Side-chain replacements in a minibinder against a putative kinase

The target was a putative kinase (aspartokinase/uridylate kinase) from Methanosarcinales.

Target sequence: MTANVKDCTVIKVGGSLIETAPELLFCLQEHITHMNSPVPTLLIVPGGGVFADNIRDIHENKCISDDAAHWMAILGMEQYAYYLSDKSGIAMTDDLDELVAGISVLKPYRLLLNRDPLPHSWDVTSDCIAAWVASILNARMIKVTDVDGVRINGETVPVVHAVKLTEMRESCVDRMLPELLMQEGRDCVVVNGKYPERVLAALEEKAVIGTLIKGNI

Starting minibinder, 90 residues: MSEEEKEEVIKEMAELMKEVLDEELKEKLIKAYREGGDDEELFMLMQEAFIRLADSDDPEVKEKFEKLYRKMGVEFMLMEDLKRIVKELE

Structure prediction before any mutation:
């Protein structure tokens, strides 16, 4: 049990990938099945996507609190977790101490409710939750999204330091993600999940069409 | 940044790559540049190069890379700028 946590990778699957994520998860399962050894531990952190999209509108227009919006959005992530599990057959978990080799899908609600580790703010969504989980597990982090990587001047860049992202008003990651990465010097690979081969390359720590965010300075 | 400053950063990065990277990676970069037409391969080779510099065991290489790369950041991280770096490896 505990020996496999050392080799854990957190893979955040963006909600915008709802149409293609089942195929991606199938490719990940096939890849792991054909690995010689050792079998890695992969934890899928669901994004919010369509399941969380209307919470911003409700927050603004119905005057719900920041606290309510935070937990409602996380429940949306958990709805996406159930969708991903149903389409892929991958088991879900809400207990990080029970992770085993192979792939699991995180149900984030109970874990986050018990720990409440992050600010209740739209600067903190699924990227930051995935980074927090990666911190607990001392895991590598891959953000799987619907763009090729971090864009600067209209082009995807191969590497960016997290501190540079704090200087940008907008990017393809949560506004608080760079600070969380810098706190522990954790890297994050951003890769387009419409191309499963890119996600596999990132998992194998190979060069990829994507962006490596360096958590150190 | 002026074009003169940009050219200087490009030359300094190429010199760092010459000093630190193994010959196999440098040859692959030059080959991808000369053959042209496959910007994705050049992108991935440059990513590998930058990662090796960023993760170097030599702290002075890491610090020098970080300073140069920050200057490259917003202003000239375009594919054509990456190609200019590789041209200086020749």
């Amino acid at each position: 049990m505990t020996a496999n946590v050392k080799d854990c990778t957190v893979i955040k699957v963006g909600g915008s990938l709802i149409e293609t994520a089942p195929e991606l998860l199938f490719c990940l399962q096939e890849h792991i099945t054909h690995m010689n050894s050792p079998v890695p531990t992969l934890l899928i952190v669901p994004g919010g996507g369509v399941f969380a999209d209307n919470i911003r509108d409700i927050h603004e227009n119905k005057c719900i609190s920041d606290d309510a919006a935070h937990w409602m959005a996380i429940l949306g992530m958990e709805q996406y977790a159930y969708y991903l599990s149903d389409k892929s057959g991958i088991a879900m978990t809400d207990d990080l101490d029970e992770l085993v080799a192979g792939i699991s899908v995180l149900k984030p609600y109970r874990l986050l409710l018990n720990r409440d580790p992050l600010p209740h703010s739209w600067d903190v969504t699924s990227d930051c939750i995935a980074a927090w989980v990666a911190s607990i597990l001392n895991a590598r982090m891959i953000k799987v999204t619907d763009v090729d990587g971090v864009r600067i001047n209209g082009e995807t860049v191969p590497v960016v330091h997290a501190v540079k992202l704090t200087e940008m008003r907008e990017s393809c990651v949560d506004r608080m993600l760079p600070e969380l990465l810098m706190q522990e010097g954790r890297d994050c690979v951003v890769v387009n999940g419409k191309y499963p081969e890119r996600v596999l390359a990132a998992l194998e720590e190979k060069a990829v069409i994507g962006t490596l965010i360096k958590g150190n300075i | 940044m002026s074009e003169e400053e940009k050219e200087e950063v490009i030359k300094e990065m190429a010199e760092l790559m010459k000093e630190v990277l193994d010959e196999e990676l440098k040859e692959k970069l030059i080959k991808a540049y000369r053959e042209g037409g496959d910007d994705e391969e050049l992108f991935m080779l440059m990513q590998e190069a930058f990662i090796r510099l960023a993760d170097s065991d030599d702290p002075e290489v890491k610090e020098k890379f970080e300073k140069l790369y920050r200057k490259m950041g917003v202003e000239f991280m375009l594919m054509e700028d990456l190609k200019r770096i590789v041209k200086e490896l020749e």

The structures and outcomes here were all computed predictions, with no measured affinities behind them.

1. The first variant combined Met44→Leu, in the binder's third helix, with Leu78→Asn, in the loop after its fourth, and it ranked higher than the start. Leu44 lay against the target's Ala207, Val208 and Ile209, as methionine had, and Asn78 kept the contact with the target's Glu155. Elsewhere, the binder's Ala54 came to rest on the target's Lys214. Leucine may have covered the nonpolar patch with less flexibility, and asparagine may have suited a charged neighbour, but neither was tried alone. Both were carried forward in the new running best.

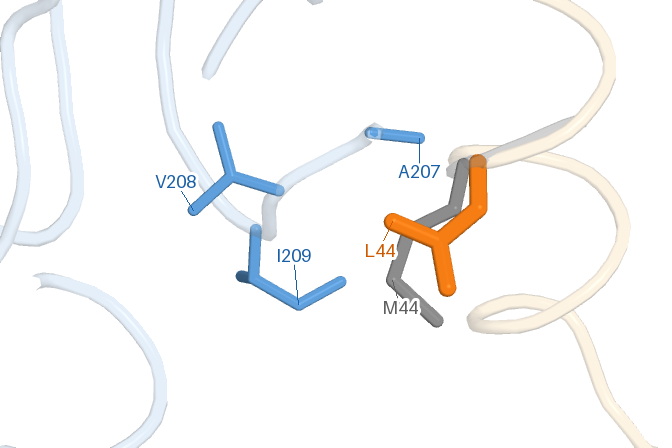
Met44→Leu beside the target's Ala207, Val208 and Ile209, with the old side chain gray, the new one orange and target residues blue. The close-ups each come from a single predicted structure, whose polar contacts are dashed; only those that persist from model to model count as bonds in the text.

2. Phe43→Tyr in the third helix came with Glu75→Met in the fourth, for a large predicted loss. Phe43 had nestled among the target's Thr156, Val157, Pro158 and Ile209, while Glu75 had no lasting contact with the target. The variant could not be placed reliably. A hydroxyl might have been unwelcome in that mostly nonpolar site, though this pair could not show which replacement mattered.

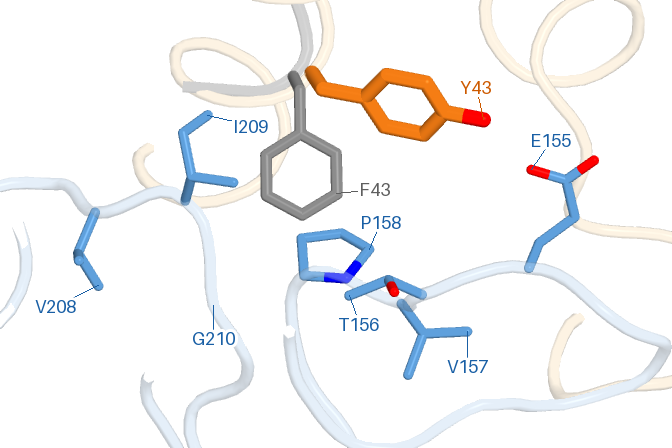
Phe43→Tyr overlaid on the earlier pose, near the target's Thr156, Val157, Pro158 and Ile209.

3. With Phe43→Ile and Gln47→Trp, a helical turn apart, the design ranked far lower. Gln47 had hydrogen-bonded to the target's backbone at Pro158, Val208 and Gly210. A glutamine amide can both donate and accept hydrogen bonds, which a bulky indole cannot mimic, and isoleucine lacks the flat ring of Phe43. Either change could have explained why no dependable pose emerged.

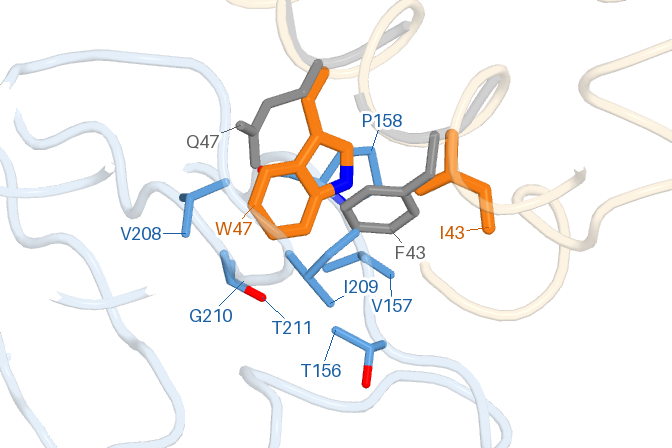
Gln47→Trp and Phe43→Ile overlaid on the earlier pose, with the target's Thr156 to Pro158 and Val208 to Thr211.

4. In the fourth helix, Glu66→Leu with Tyr69→Phe was computed to be strongly unfavorable. Glu66 had leaned on the target's His161 and Ile217. Tyr69 had touched the target's Val159 and His161 and hydrogen-bonded to the Val159 backbone. Phenylalanine kept the ring but removed the hydroxyl, a plausible reason for the variant's uncertain placement, although losing the charge at binder position 66 may also have counted.

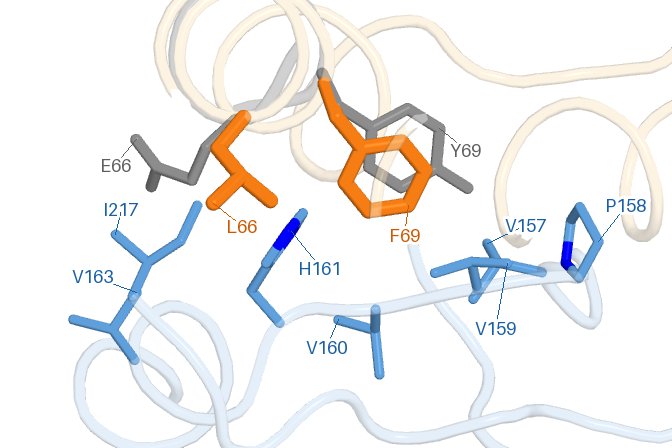
Tyr69→Phe and Glu66→Leu overlaid on the earlier pose, near the target's Val159, His161 and Ile217.

5. Glu75→Met on its own ranked far below the running best. The glutamate had held no steady contact with the target, yet the variant had no trustworthy bound arrangement. The contacts did not explain this result.

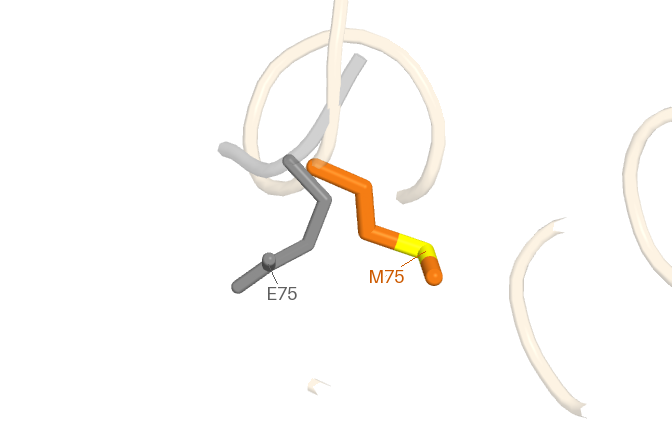
Glu75→Met, with no target residue near enough to be drawn.

6. Pairing Leu44→Val with Arg70→Phe brought a large predicted loss. Val44 still reached the target's Ala207, Val208 and Ile209. In the fourth helix, Arg70 had rested on the target's Val163, whereas Phe70 only grazed that residue and nearby Glu167. The binder's Ala54 and Phe65 also lost their respective contacts with the target's Lys214 and His161. The shorter valine or the rigid ring may have shifted how the helices sat, but their effects could not be separated.

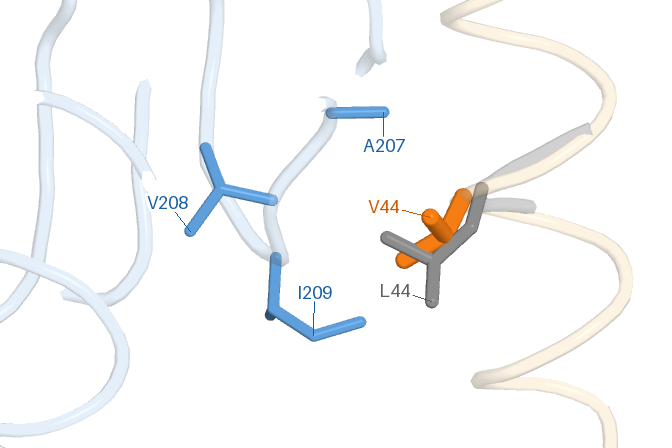
Leu44→Val beside the target's Ala207, Val208 and Ile209.

7. A variant carrying Phe43→Tyr and, in the fourth helix, Val74→Leu ranked much lower. The binder adopted a different pose, with Tyr43 against the target's Lys206 and Ala207, away from phenylalanine's former site. Val74 had only brushed the target's Asn153 and Lys164, while Leu74 met the target's Leu200. These new contacts apparently did not make up for the original arrangement.

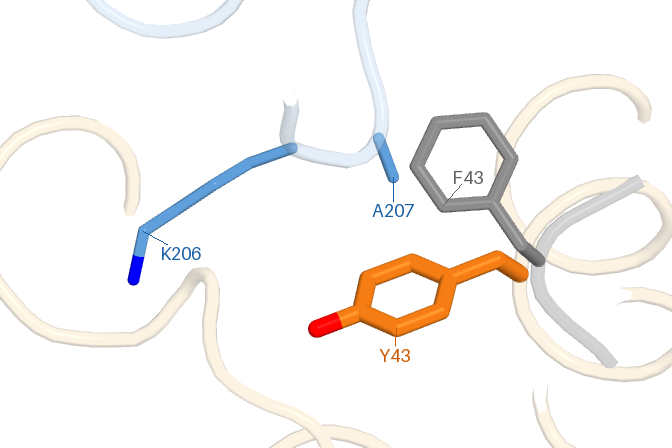
Phe43→Tyr with the target's Lys206 and Ala207, the earlier binder overlaid on the variant's pose.

8. Tried alone, Phe43→Tyr was computed to be highly unfavorable. One added hydroxyl, on the ring that had fitted against the target's Thr156, Val157, Pro158 and Ile209, was enough to leave the binder without a reliable pose. The site probably lacked either the room for that group or a hydrogen-bond partner to repay taking it out of water.

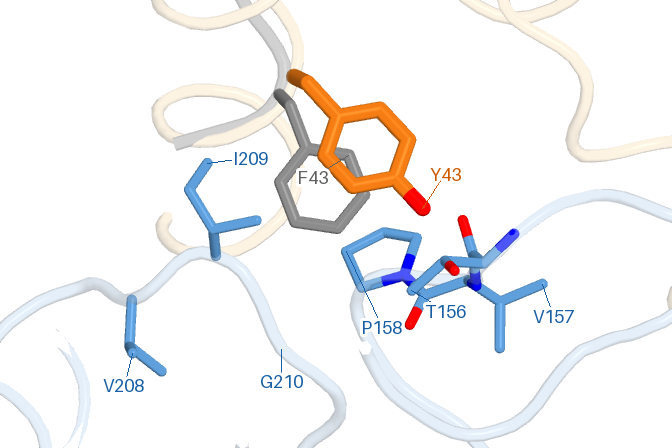
Phe43→Tyr overlaid on the earlier pose, among the target's Thr156 to Pro158 and Val208 to Gly210.

9. Phe43→Trp together with Gln47→Glu ranked far lower. The binder sat differently, with Trp43 on the target's Lys206 and Ala207. Glu47 touched the target's Ala207 and Val208 and kept a hydrogen bond to the Val208 backbone, but glutamine's bonds to the target's Pro158 and Gly210 were gone. Tryptophan may have been too large for the original site, and a charged glutamate cannot donate hydrogen bonds as glutamine does.

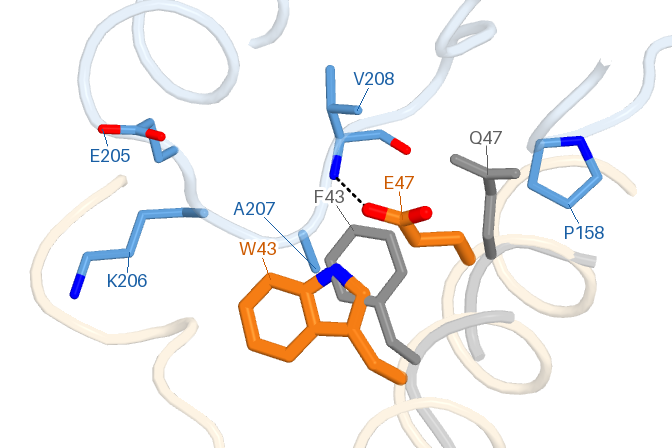
Gln47→Glu and Phe43→Trp with the target's Pro158 and Glu205 to Val208, the earlier binder overlaid on the variant's pose.

10. The single replacement Leu44→Phe gave a large predicted loss. Leucine had covered the target's Ala207, Val208 and Ile209, whereas phenylalanine met the target's Val159 and Leu212 in a rearranged complex. Methionine, leucine and valine had all occupied the original patch, so a broad, rigid ring was probably a poor shape for it, despite being hydrophobic too.

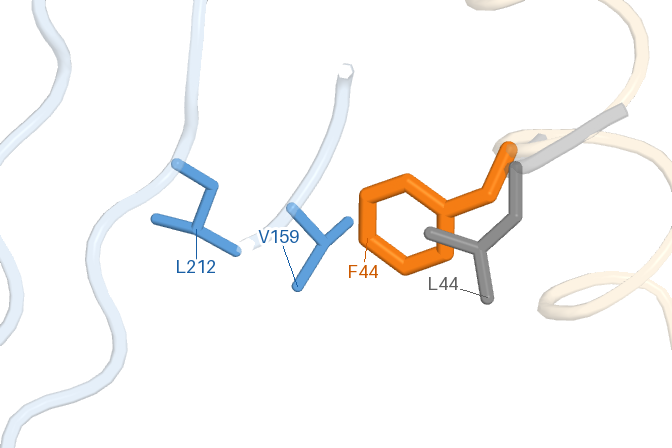
Leu44→Phe with the target's Val159 and Leu212, the earlier binder overlaid on the variant's pose.

11. Ile51→Ser, in the third helix, gave a predicted gain. Isoleucine had pressed on the target's Leu212, while serine made only glancing contact with the target's Val159 and Leu212. Elsewhere, the binder's Asp55 gained a hydrogen bond to the target's Asn216, and the binder's Met77 reached the target's Ile152. The smaller side chain may have let other parts of the interface settle closer. This variant became the running best, adding Ser51 to Leu44 and Asn78.

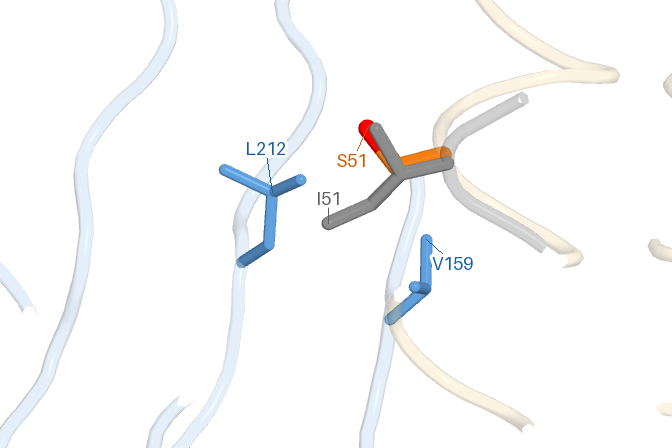
Ile51→Ser beside the target's Val159 and Leu212.

12. Ala54→Trp in the third helix and Glu66→Arg in the fourth together ranked far below the new running best. Ala54 had touched the target's Lys214 and, through its own backbone, hydrogen-bonded to the target's Asn216. Glu66 had lain against the target's Ile217. The variant yielded no convincing pose, leaving both the added bulk and the reversed charge as possible causes.

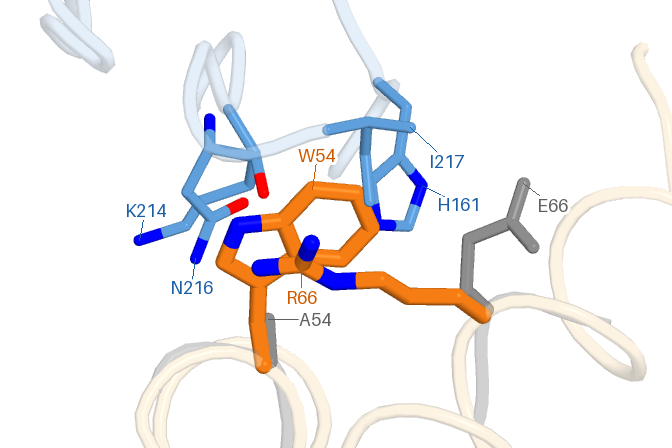
Ala54→Trp and Glu66→Arg overlaid on the earlier pose, near the target's His161, Lys214, Asn216 and Ile217.

13. By itself, Ala54→Trp ranked about level with the running best and was not kept. Trp54 preserved alanine's contacts and also reached the target's His161. The binder's Gln47 gained contact with the target's Val159, and its Tyr69 a hydrogen bond to the His161 backbone. In exchange, the binder's Phe50, Asp55 and Phe65 lost their respective interactions with the target's Pro158, Asn216 and His161. These changes seemed to cancel, which pointed to Glu66→Arg, alone or in combination, as the source of the preceding loss.

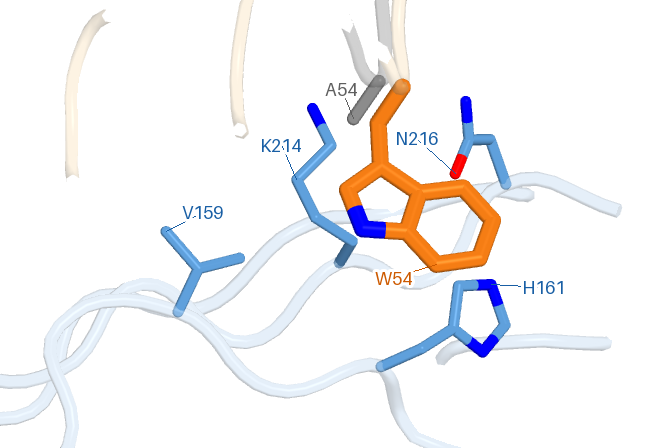
Ala54→Trp beside the target's Val159, His161, Lys214 and Asn216.

14. Combining Phe43→Tyr with Ala54→Trp was computed to be strongly unfavorable. Phe43 had contacted the target's Thr156 to Pro158, Ile209 and Gly210, and the variant's position could not be assigned with confidence. Since Trp54 alone had been tolerated, tyrosine was the likelier cause.

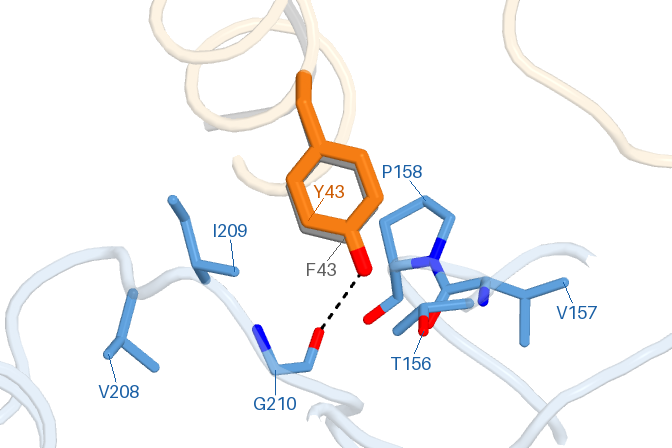
Phe43→Tyr with the target's Thr156 to Pro158 and Val208 to Gly210.

15. Ala54→Trp with Glu75→Met produced a large predicted loss. No secure pose remained to show whether Trp54 still met the target's Lys214 and Asn216. The result echoed that of Glu75→Met alone, suggesting that this glutamate mattered in some way other than direct contact.

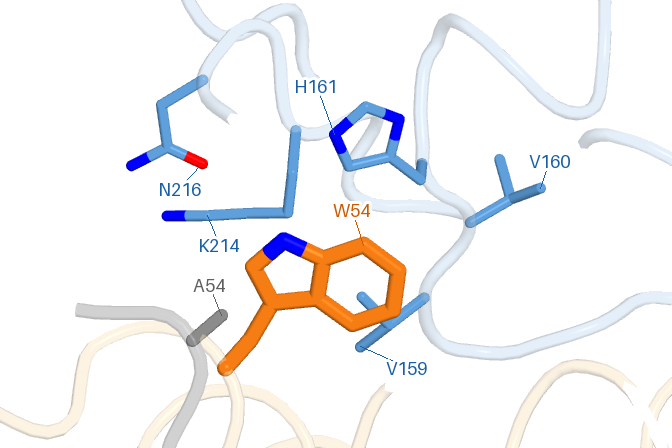
Ala54→Trp with the target's Val159 to His161, Lys214 and Asn216.

16. When Phe43→Tyr was joined by Glu66→Arg, the design ranked far lower. The replacements altered both the ring beside the target's Pro158 and the acidic side chain beside the target's Ile217, and placement was again uncertain. Tyrosine could have accounted for this unaided, so the variant said little about arginine.

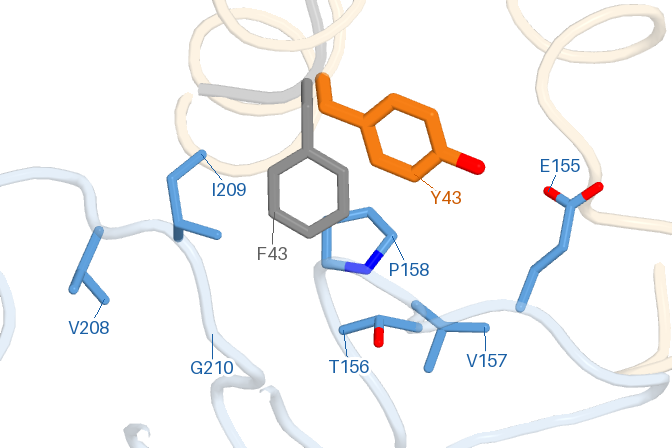
Phe43→Tyr overlaid on the earlier pose, near the target's Glu155 to Pro158 and Val208 to Gly210.

17. Phe43→Tyr alone, now in the design carrying Ser51, was computed to be very unfavorable. Phenylalanine's fit between the target's Pro158 and Ile209 loops gave way to an ill-defined complex. Whatever adjustment Ser51 had allowed, it apparently had not made the site more hospitable to a hydroxyl.

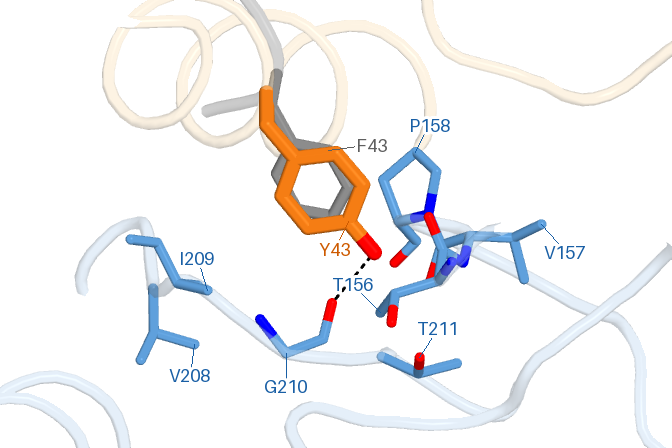
Phe43→Tyr with the target's Thr156 to Pro158 and Val208 to Thr211.

18. Arg70→Lys, in the fourth helix, ranked lower. In the running best, Arg70 formed a salt bridge with the target's Glu167, whereas lysine held no lasting contact with the target. The charge was unchanged, so arginine's longer reach and broader hydrogen-bonding group probably made the difference.

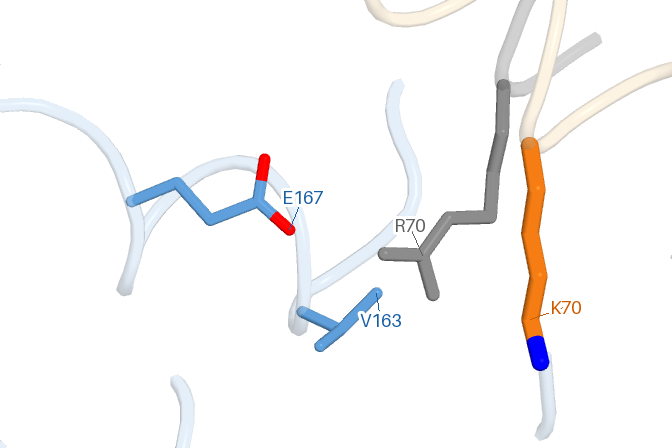
Arg70→Lys near the target's Val163 and Glu167.

The best design overall was variant 11, carrying Met44→Leu, Ile51→Ser and Leu78→Asn. It ranked far higher than the start, and its interface was predicted with confidence.

Final sequence: MSEEEKEEVIKEMAELMKEVLDEELKEKLIKAYREGGDDEELFLLMQEAFSRLADSDDPEVKEKFEKLYRKMGVEFMNMEDLKRIVKELE

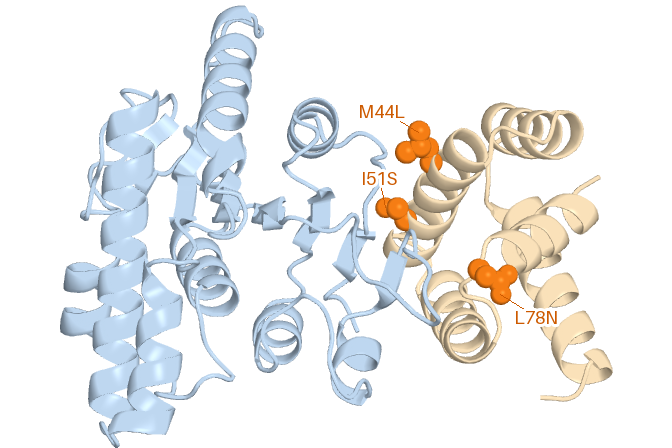
The whole final complex, with the target pale blue, the binder pale orange and the side chains from Met44→Leu, Ile51→Ser and Leu78→Asn as orange spheres.

The predictions favored a binder whose third helix covered the target's Thr156 to Val159 and Ala207 to Gly210. On that helix they preferred phenylalanine at 43, an aliphatic side chain such as leucine at 44, and glutamine at 47 to bond with the target's backbone, although Gln47 was never replaced alone. Phe50 added nonpolar contact, and a small serine at 51 outranked isoleucine. Alanine sufficed at 54, next to an Asp55 that engaged the target's Lys214 and Asn216.

On the binder's fourth helix, the favored design kept Tyr69 for a hydrogen bond to the target's Val159 backbone and Arg70 for a salt bridge with the target's Glu167. It also kept Glu66, supported only by paired replacements, and Glu75, whose role remained unexplained. Beyond that helix, Met77 lay on the target's Ile152 and Val157, while the polar Asn78 and the backbone of Met79 met the target's Glu155.

The predictions argued most directly against tyrosine at binder position 43, phenylalanine at 44 and methionine at 75, and less strongly against lysine at 70. They favored nonpolar side chains of closely matching shape, with the hydrogen bonds to the target's backbone left intact, and gave no reward for extra bulk.